The target is a DUF721 domain-containing protein from the unclassified Parcubacteria group.

Target sequence: MAWIDINKILKSVKSRPQIKDKLKEQIIKKYLQKKRGIRDIVFRKGTLKIKVESTGLFQELFLNKENFRKEINDYLKEDTVEEVVLKRG

Starting antibody Fv: VH: QVQLVQSGGGVVQPRRSLRLSCAASGFTISFYDMHWVRQAPGKGLEWVAVIKQMTGNKYYADSVKGRFTVSRDNSKNTLYLQMNSLRAEDTSVYYCARLNYVRLRSGRSSGILDTWGQGTLVTVSS VL: QPVLTQPPSASGSPGQRVTISCSGSSSNIGSNDVNWYQQLPGTAPKLLIYSNNQRPSGVPDRFSGSKSGTSASLAISGLQSEDEAVYYCAAADSSISSRRVFGGGTKLTVL

Co-folded model of the target and the binder:
């Protein structure tokens, strides 16, 4: 029961694009909640922005950005995340 | 460079256990799905197991399920295959391999076993 | 036995073109990209073609791949003696995330 079918959630909600993005953002936040060193998660219009606390983690995620994107989209069972933007800070 | 170096093979009797190791360099294994693939003498490739990158979820071929356990030690950047209750039909060269996703120009993601270890022979005989 | 079907052998003379087929189902080749591996005697498999028809750096353009429906094909033109190897097709299986299925391998002989 670890997977959430985001398509069913979105179809059951009469919503504007900003509300749909917020729901997707909350699901992504729940998926990432146990990942140390990742915070300030924002999702809007297909772009996932995250803040990465250390230089080492930033470099690893930067080199593996497509693997990271694929993992998140597999969790969502949809190609929802189109771009990942990493910020150091 | 990206490399997988294997160890831990050998000759063992049936129903005994053996642990294979696969040390990675040039990348961090916890950011990739890591696979075991085996090849019996004179035969083709057979998928054995995977450990998923972030979740650490594990999946096995039916032929080894309940007997083999894949694991990793992130502090040593090393993948393991624990093989219990070994049978003669488990005799094979065992490869570890890294699954890497690339983004094509279409925007589609494609998964590739792009890096393989050198292989470790396991012989199960009495 | 192997999930994907390949002919057990293939042969050709130097300079000729050889094609190796790979047949699967809707849950593997039909829904997923096909990769091809070359295995020289005594060595680990080496990636030859990925994403149906893409060549990694260092692979000559005389190797090409294609996919149609639930089938895939590897073509080798300008055949050379060093092409003598076993060739495997592989694909993801939609039934288990990340799982790979392989063909039985095709032993290519250069006459």
């Amino acid at each position: 029961m670890a997977w959430i079918d985001i398509n069913k959630i979105l179809k059951s909600v009469k919503s504007r694009p900003q509300i749909k993005d917020k729901l997707k953002e909350q699901i992504i936040k729940k998926y990432l909640q146990k990942k140390r060193g990742i915070r300030d998660i924002v999702f809007r219009k297909g772009t996932l922005k995250i803040k990465v606390e250390s230089t080492g983690l930033f470099q690893e995620l930067f080199l593996n950005k497509e693997n990271f994107r694929k993992e998140i989209n597999d969790y969502l069972k949809e190609d929802t995340v189109e771009e990942v933007v990493l910020k150091r800070g | 460079q990206v490399q997988l170096v294997q160890s831990g093979g050998g000759v063992v009797q049936p129903r005994r256990s053996l642990r294979l190791s696969c040390a990675a360099s040039g990348f961090t294994i916890s950011f990739y799905d890591m696979h075991w693939v085996r090849q019996a003498p004179g035969k083709g490739l057979e998928w054995v197991a995977v450990i998923k990158q972030m979740t650490g979820n594990k999946y096995y071929a039916d032929s080894v399920k309940g007997r083999f356990t894949v694991s990793r030690d992130n502090s040593k950047n090393t993948l393991y295959l624990q093989m219990n209750s070994l049978r003669a039909e488990d005799t094979s060269v065992y490869y570890c391999a890294r699954l890497n996703y690339v983004r094509l120009r279409s925007g589609r993601s494609s998964g590739i076993l792009d890096t393989w270890g050198q292989g470790t022979l396991v012989t199960v005989s009495s | 036995q192997p999930v994907l079907t390949q002919p057990p052998s293939a042969s050709g003379s130097p300079g000729q073109r050889v094609t190796i087929s790979c047949s699967g189902s809707s849950s593997n080749i039909g829904s997923n990209d096909v990769n091809w591996y070359q295995q020289l005697p005594g060595t680990a498999p080496k990636l030859l073609i990925y994403s149906n028809n893409q060549r990694p750096s260092g692979v000559p353009d005389r190797f090409s791949g294609s996919k149609s429906g639930t089938s895939a094909s590897l073509a080798i033109s300008g055949l050379q003696s060093e092409d003598e190897a076993v060739y495997y097709c592989a694909a993801a299986d939609s039934s288990i995330s990340s799982r790979r299925v392989f063909g039985g391998g095709t032993k290519l002989t250069v006459l």

All structures and binding outcomes here are computed predictions, with nothing measured in the laboratory.

We begin with H:Gly107Ala/H:Ser109Phe in CDR-H3 (H: marks the antibody's heavy chain, unprefixed residues are the target's, and each chain is numbered sequentially). H:Gly107 grazes Arg69, while H:Ser109 hydrogen-bonds to Glu66 and rests against Lys70. The variant scores far below the starting design, which remains the incumbent. No reliable binding geometry emerges. Trading a hydroxyl for a bulky ring may be the cause, but we cannot separate the two substitutions.

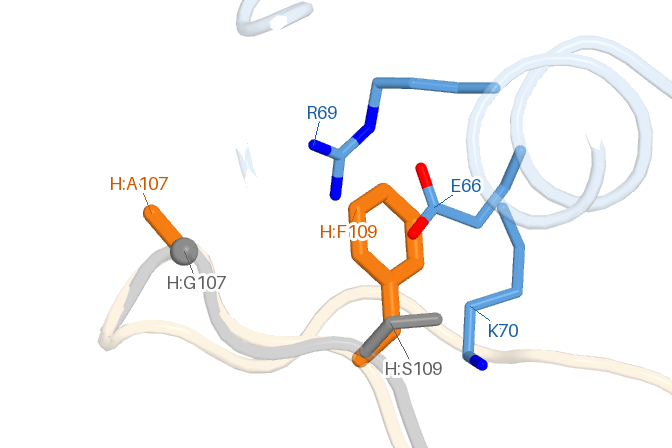
H:Gly107Ala/H:Ser109Phe is overlaid on the earlier pose, with old side chains gray, new ones orange, and target residues Glu66, Arg69 and Lys70 blue. The close-ups each come from a single predicted structure, whose polar contacts are dashed; the description keeps to bonds found in a majority of the models.

Next comes H:Phe31Asn in CDR-H1, where the phenylalanine lies against Leu57, Glu60, Leu61 and Asn64. The result is a large predicted loss, and the antibody can no longer be placed with confidence. A small polar amide is probably a poor cover for two leucines.

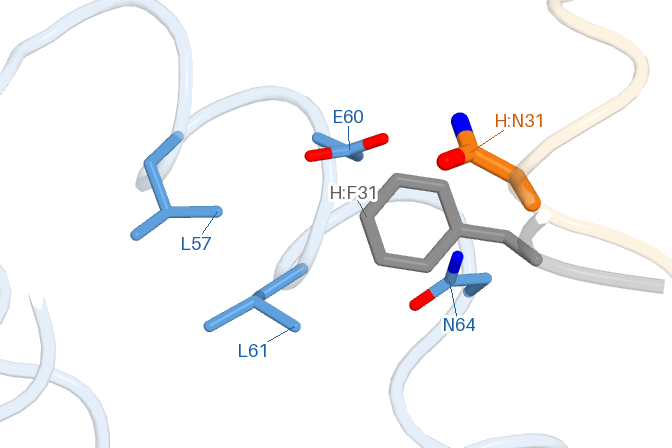
H:Phe31Asn is shown with Leu57, Glu60, Leu61 and Asn64.

In CDR-H2, H:Gln53Met replaces a glutamine that touches Asn67 and Glu71 and hydrogen-bonds to the Asn67 backbone. Predicted binding is improved, and this becomes the incumbent. Methionine keeps both neighbours without the hydrogen bond, while H:Met54 loses touch with Phe68 and Glu71. These contacts do not readily explain the gain, though a nonpolar chain may be easier to bury than an amide.

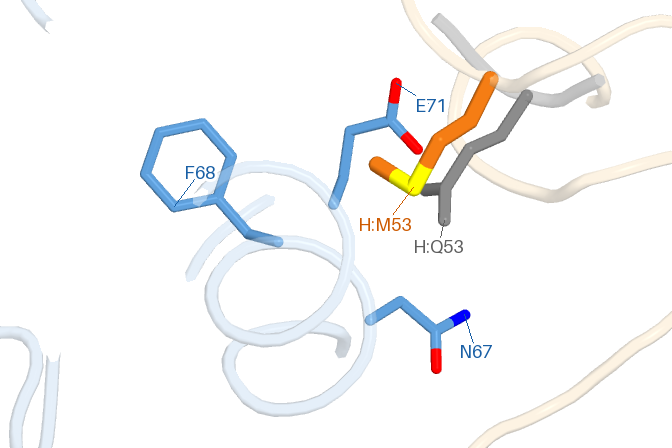
H:Gln53Met appears beside Asn67, Phe68 and Glu71.

Two residues along, H:Thr55Leu changes a threonine that leans on Tyr31. This variant scores far above the incumbent and takes its place. Leucine still meets Tyr31, both H:Met53 and H:Met54 now reach Phe68, and the H:Phe31 backbone bonds to Asn67, although H:Tyr32 loses its Asn67 contact. The larger hydrophobic side chain plausibly helps settle the loop against the target's aromatic rings.

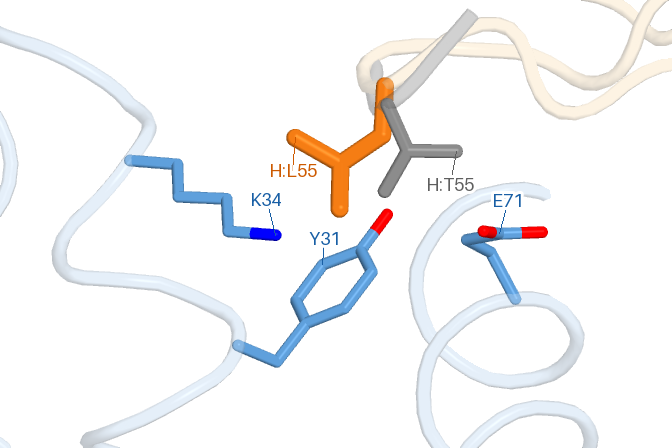
H:Thr55Leu is drawn with Tyr31, Lys34 and Glu71.

With those two substitutions in place, consider H:Met54Ile. The methionine contacts Lys35 and Phe68. Predicted binding is sharply reduced, so methionine stays. Isoleucine keeps Phe68 but trades Lys35 for Tyr31, and CDR-H1 rearranges its contacts, gaining some while losing the hydrogen bonds from H:Phe31 to Asn67 and H:Tyr32 to Asn64. Branching near the backbone may disturb how both loops sit.

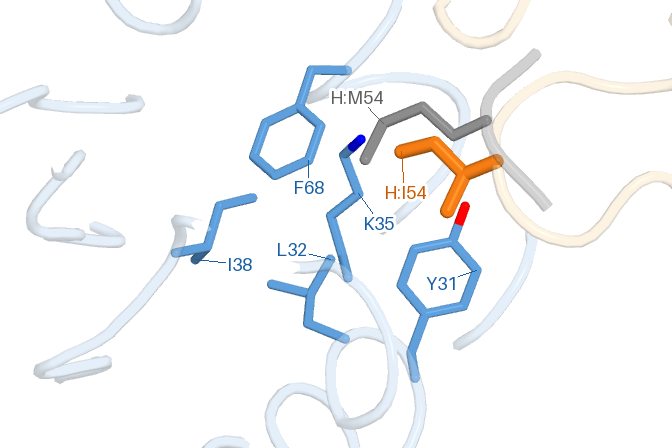
H:Met54Ile is shown among Tyr31, Leu32, Lys35, Ile38 and Phe68.

Back in CDR-H3, we have H:Tyr101Gln. The tyrosine lies along Glu66, Asn67 and Lys70, with its backbone hydrogen-bonded to Asn67. Predicted binding is essentially unchanged, and the incumbent stands. Glutamine makes the same contacts, and the H:Gly107 backbone adds a bond to Arg69. The aromatic ring seems dispensable.

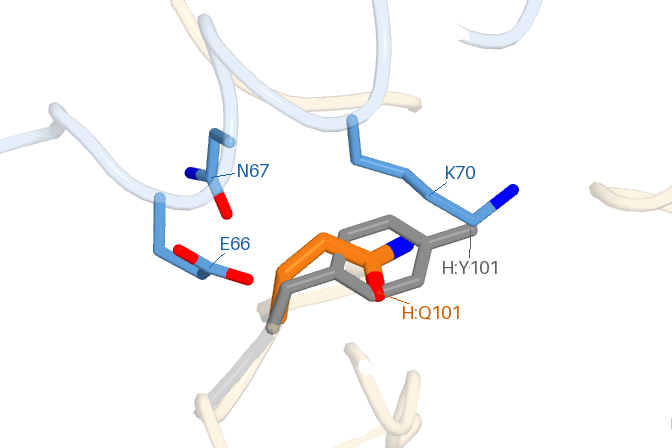
H:Tyr101Gln appears with Glu66, Asn67 and Lys70.

H:Met53Phe revisits the methionine that now touches Asn67, Phe68 and Glu71. It scores far below the incumbent and is dropped. Phenylalanine meets the same residues, and the bond from H:Gly107 to Arg69 appears again, so the contacts leave the loss unexplained. Perhaps a rigid ring fits less comfortably than a flexible chain.

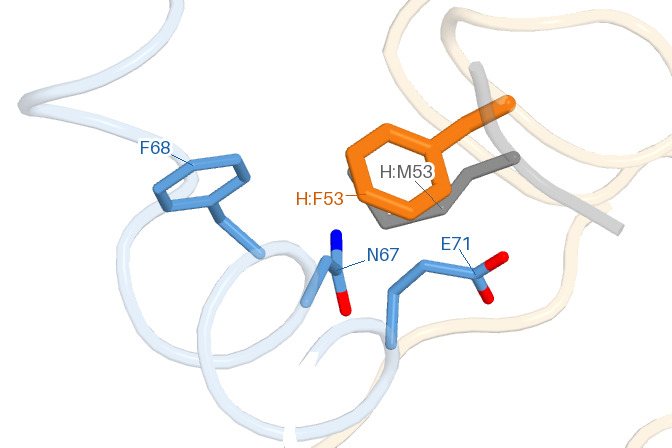
H:Met53Phe is drawn beside Asn67, Phe68 and Glu71.

Next door, H:Lys52Leu replaces a lysine that, in the incumbent, forms salt bridges with Glu71 and Asp74. We see a large predicted loss, and lysine is retained. Leucine finds no stable partner, and the H:Phe31 backbone bond to Asn67 disappears. This acidic patch appears to need a positive charge opposite it.

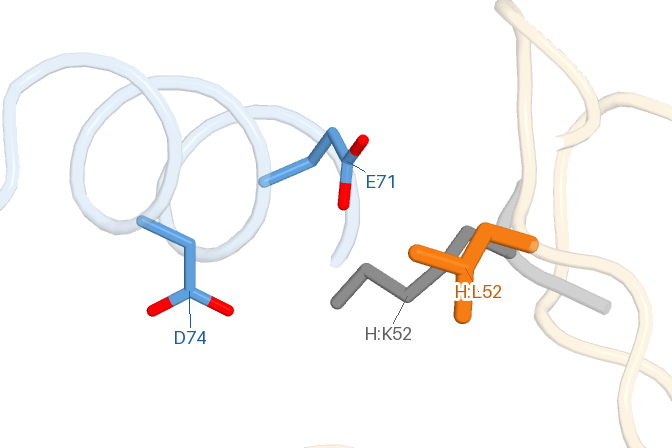
H:Lys52Leu is shown with Glu71 and Asp74.

Now take H:Tyr32His/H:Val102Thr. The tyrosine rests on Asn64 and hydrogen-bonds to it, while the valine only brushes Glu66. The pair gives a predicted gain, and both are carried forward. Histidine hydrogen-bonds to both Asn64 and Asn67, whereas threonine remains marginal at Glu66. A compact polar ring linking two amides is an attractive explanation, but neither substitution is tested alone.

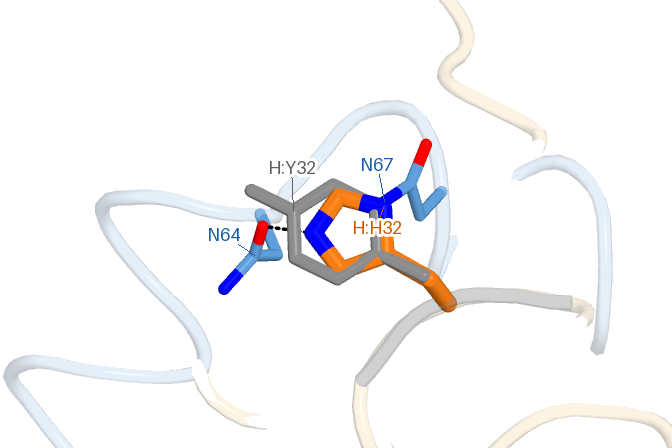
H:Tyr32His appears beside Asn64 and Asn67.

H:Lys52Glu reverses the charge of the lysine paired with Glu71 and Asp74. It scores below the new incumbent and is set aside. Glutamate sits near the like charge of Glu71, while the backbones of H:Met54 and H:Leu55 gain hydrogen bonds to that residue. Those bonds may partly offset the missing salt bridges.

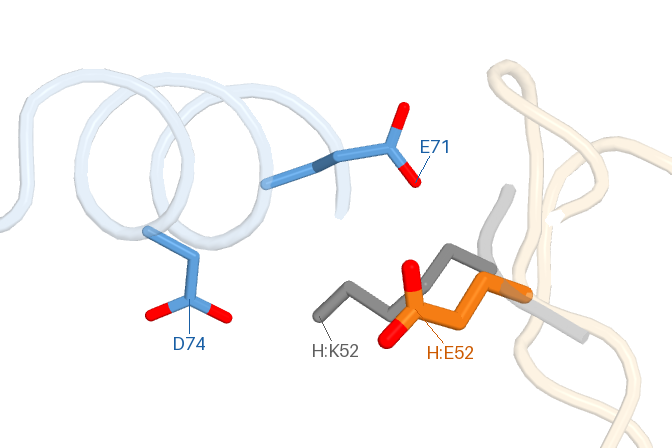
H:Lys52Glu is drawn with Glu71 and Asp74.

With H:Tyr101Met we return to the tyrosine against Glu66, Asn67 and Lys70. The variant scores about level with the incumbent, so tyrosine stays. Methionine preserves those contacts and the backbone bond to Asn67. Elsewhere, H:Asn100 loses its bond to Asn67, and H:Lys52 comes near the positive Lys70. As with glutamine, keeping the local contacts seems to matter more than keeping the ring.

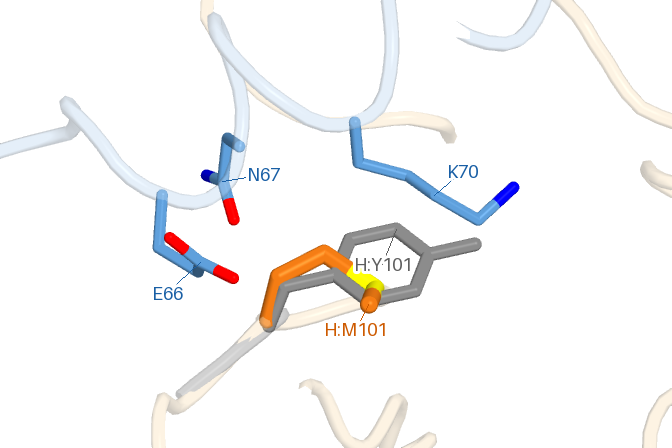
H:Tyr101Met is shown alongside Glu66, Asn67 and Lys70.

H:Phe31Glu alters the residue that covers Leu57, Glu60, Leu61 and Asn64 and bonds through its backbone to Asn67. Predicted binding is greatly reduced, and the incumbent holds. The variant has no dependable placement, probably because a carboxylate suits neither the leucines nor the negative Glu60.

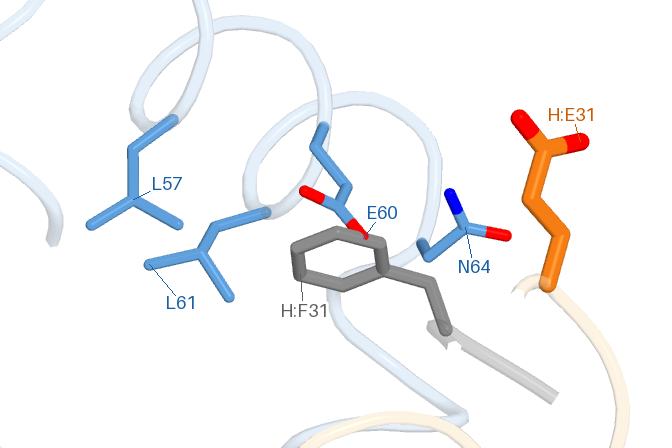
H:Phe31Glu appears with Leu57, Glu60, Leu61 and Asn64.

H:Phe31Asn then comes up on the current incumbent, replacing that same ring over the leucines, Glu60 and Asn64. It brings a predicted loss, milder than before, and is not kept. Asparagine touches Glu60 and Asn64, hydrogen-bonds to Glu60 and retains the backbone bond, but leaves both leucines. The new polar bond apparently cannot repay the lost hydrophobic contact.

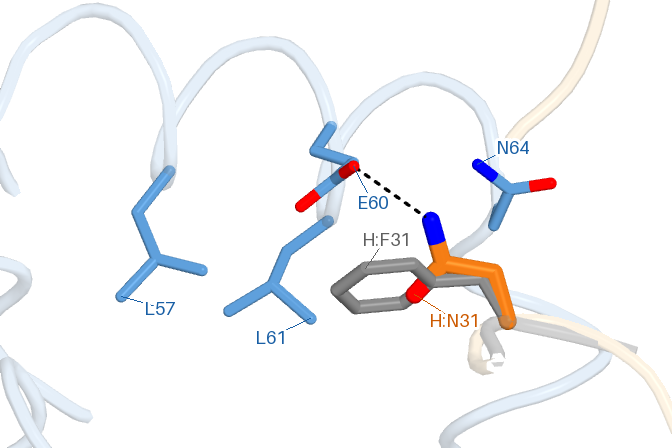
H:Phe31Asn is drawn among Leu57, Glu60, Leu61 and Asn64.

H:Phe31Trp/H:Tyr101Lys changes both the phenylalanine on the leucine patch and the tyrosine along Glu66, Asn67 and Lys70. This variant scores far below the incumbent and is discarded. The antibody shifts: tryptophan exchanges Leu57 for Phe68, and lysine leaves Glu66 and Asn67 while forming salt bridges with Glu71 and Asp74. H:Thr28 loses Glu60, and H:His32 its bond to Asn64. Either the extra bulk or the new charge could drive the move.

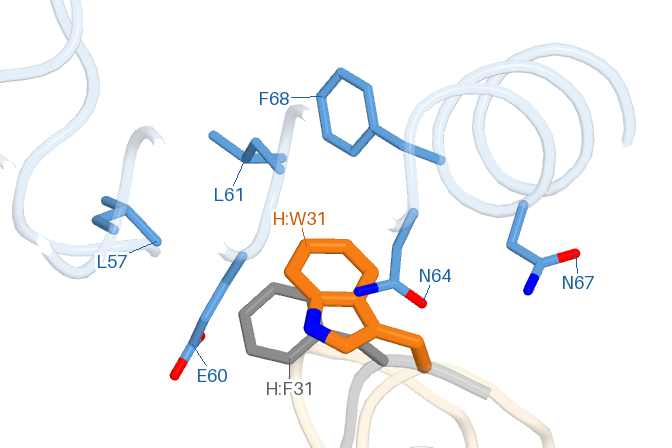
H:Phe31Trp is shown with Leu57, Glu60, Leu61, Asn64, Asn67 and Phe68.

H:Leu55Val shortens a leucine that now contacts Tyr31 and Lys34. Predicted binding is about the same, and leucine remains. Valine touches only Tyr31, suggesting that nonpolar contact with that ring counts for more than reaching Lys34.

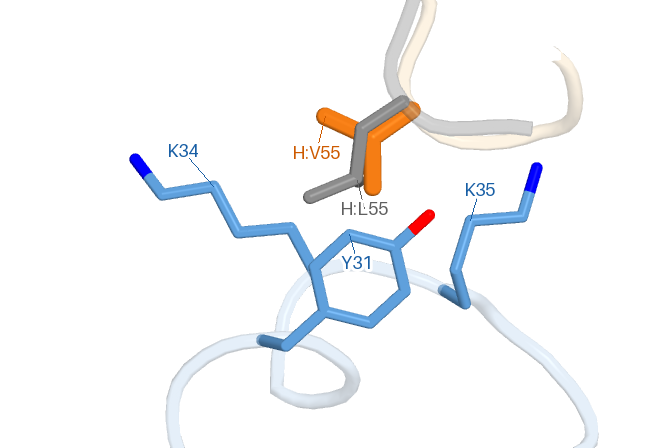
H:Leu55Val appears beside Tyr31, Lys34 and Lys35.

The best design overall therefore carries H:Tyr32His/H:Gln53Met/H:Thr55Leu/H:Val102Thr. It scores far above the start, with a confidently predicted interface.

Final sequence: VH: QVQLVQSGGGVVQPRRSLRLSCAASGFTISFHDMHWVRQAPGKGLEWVAVIKMMLGNKYYADSVKGRFTVSRDNSKNTLYLQMNSLRAEDTSVYYCARLNYTRLRSGRSSGILDTWGQGTLVTVSS VL: QPVLTQPPSASGSPGQRVTISCSGSSSNIGSNDVNWYQQLPGTAPKLLIYSNNQRPSGVPDRFSGSKSGTSASLAISGLQSEDEAVYYCAAADSSISSRRVFGGGTKLTVL

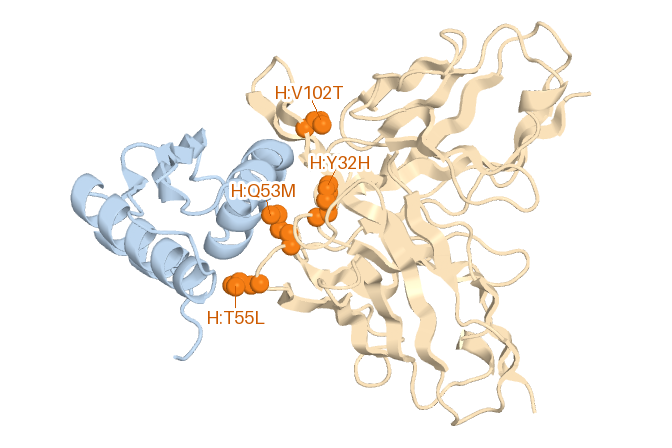
The whole final complex shows the target in pale blue, the antibody in pale orange, and the substituted side chains as orange spheres.

So what does this target want? The predictions favor a heavy chain that covers the hydrophobic patches on its helices: phenylalanine at H:31 over Leu57 and Leu61, flexible methionines at H:53 and H:54 against Phe68, and leucine or valine at H:55 on Tyr31. They also favor lysine at H:52, facing Glu71 and Asp74.

Hydrogen bonds complete the modelled interface, from H:Thr28 to Glu60, H:Asn100 to Asn67, H:Ser109 to Glu66, and H:His32, introduced together with H:Thr102, to Asn64 and Asn67. Position H:101 bonds through its backbone and accepts tyrosine, glutamine or methionine.

The predictions argue against asparagine or glutamate at H:31, losing the positive charge at H:52, phenylalanine at H:53 and isoleucine at H:54. They also disfavor H:Gly107Ala/H:Ser109Phe and H:Phe31Trp/H:Tyr101Lys, each judged only as a pair. Even among hydrophobic side chains, shape appears to matter.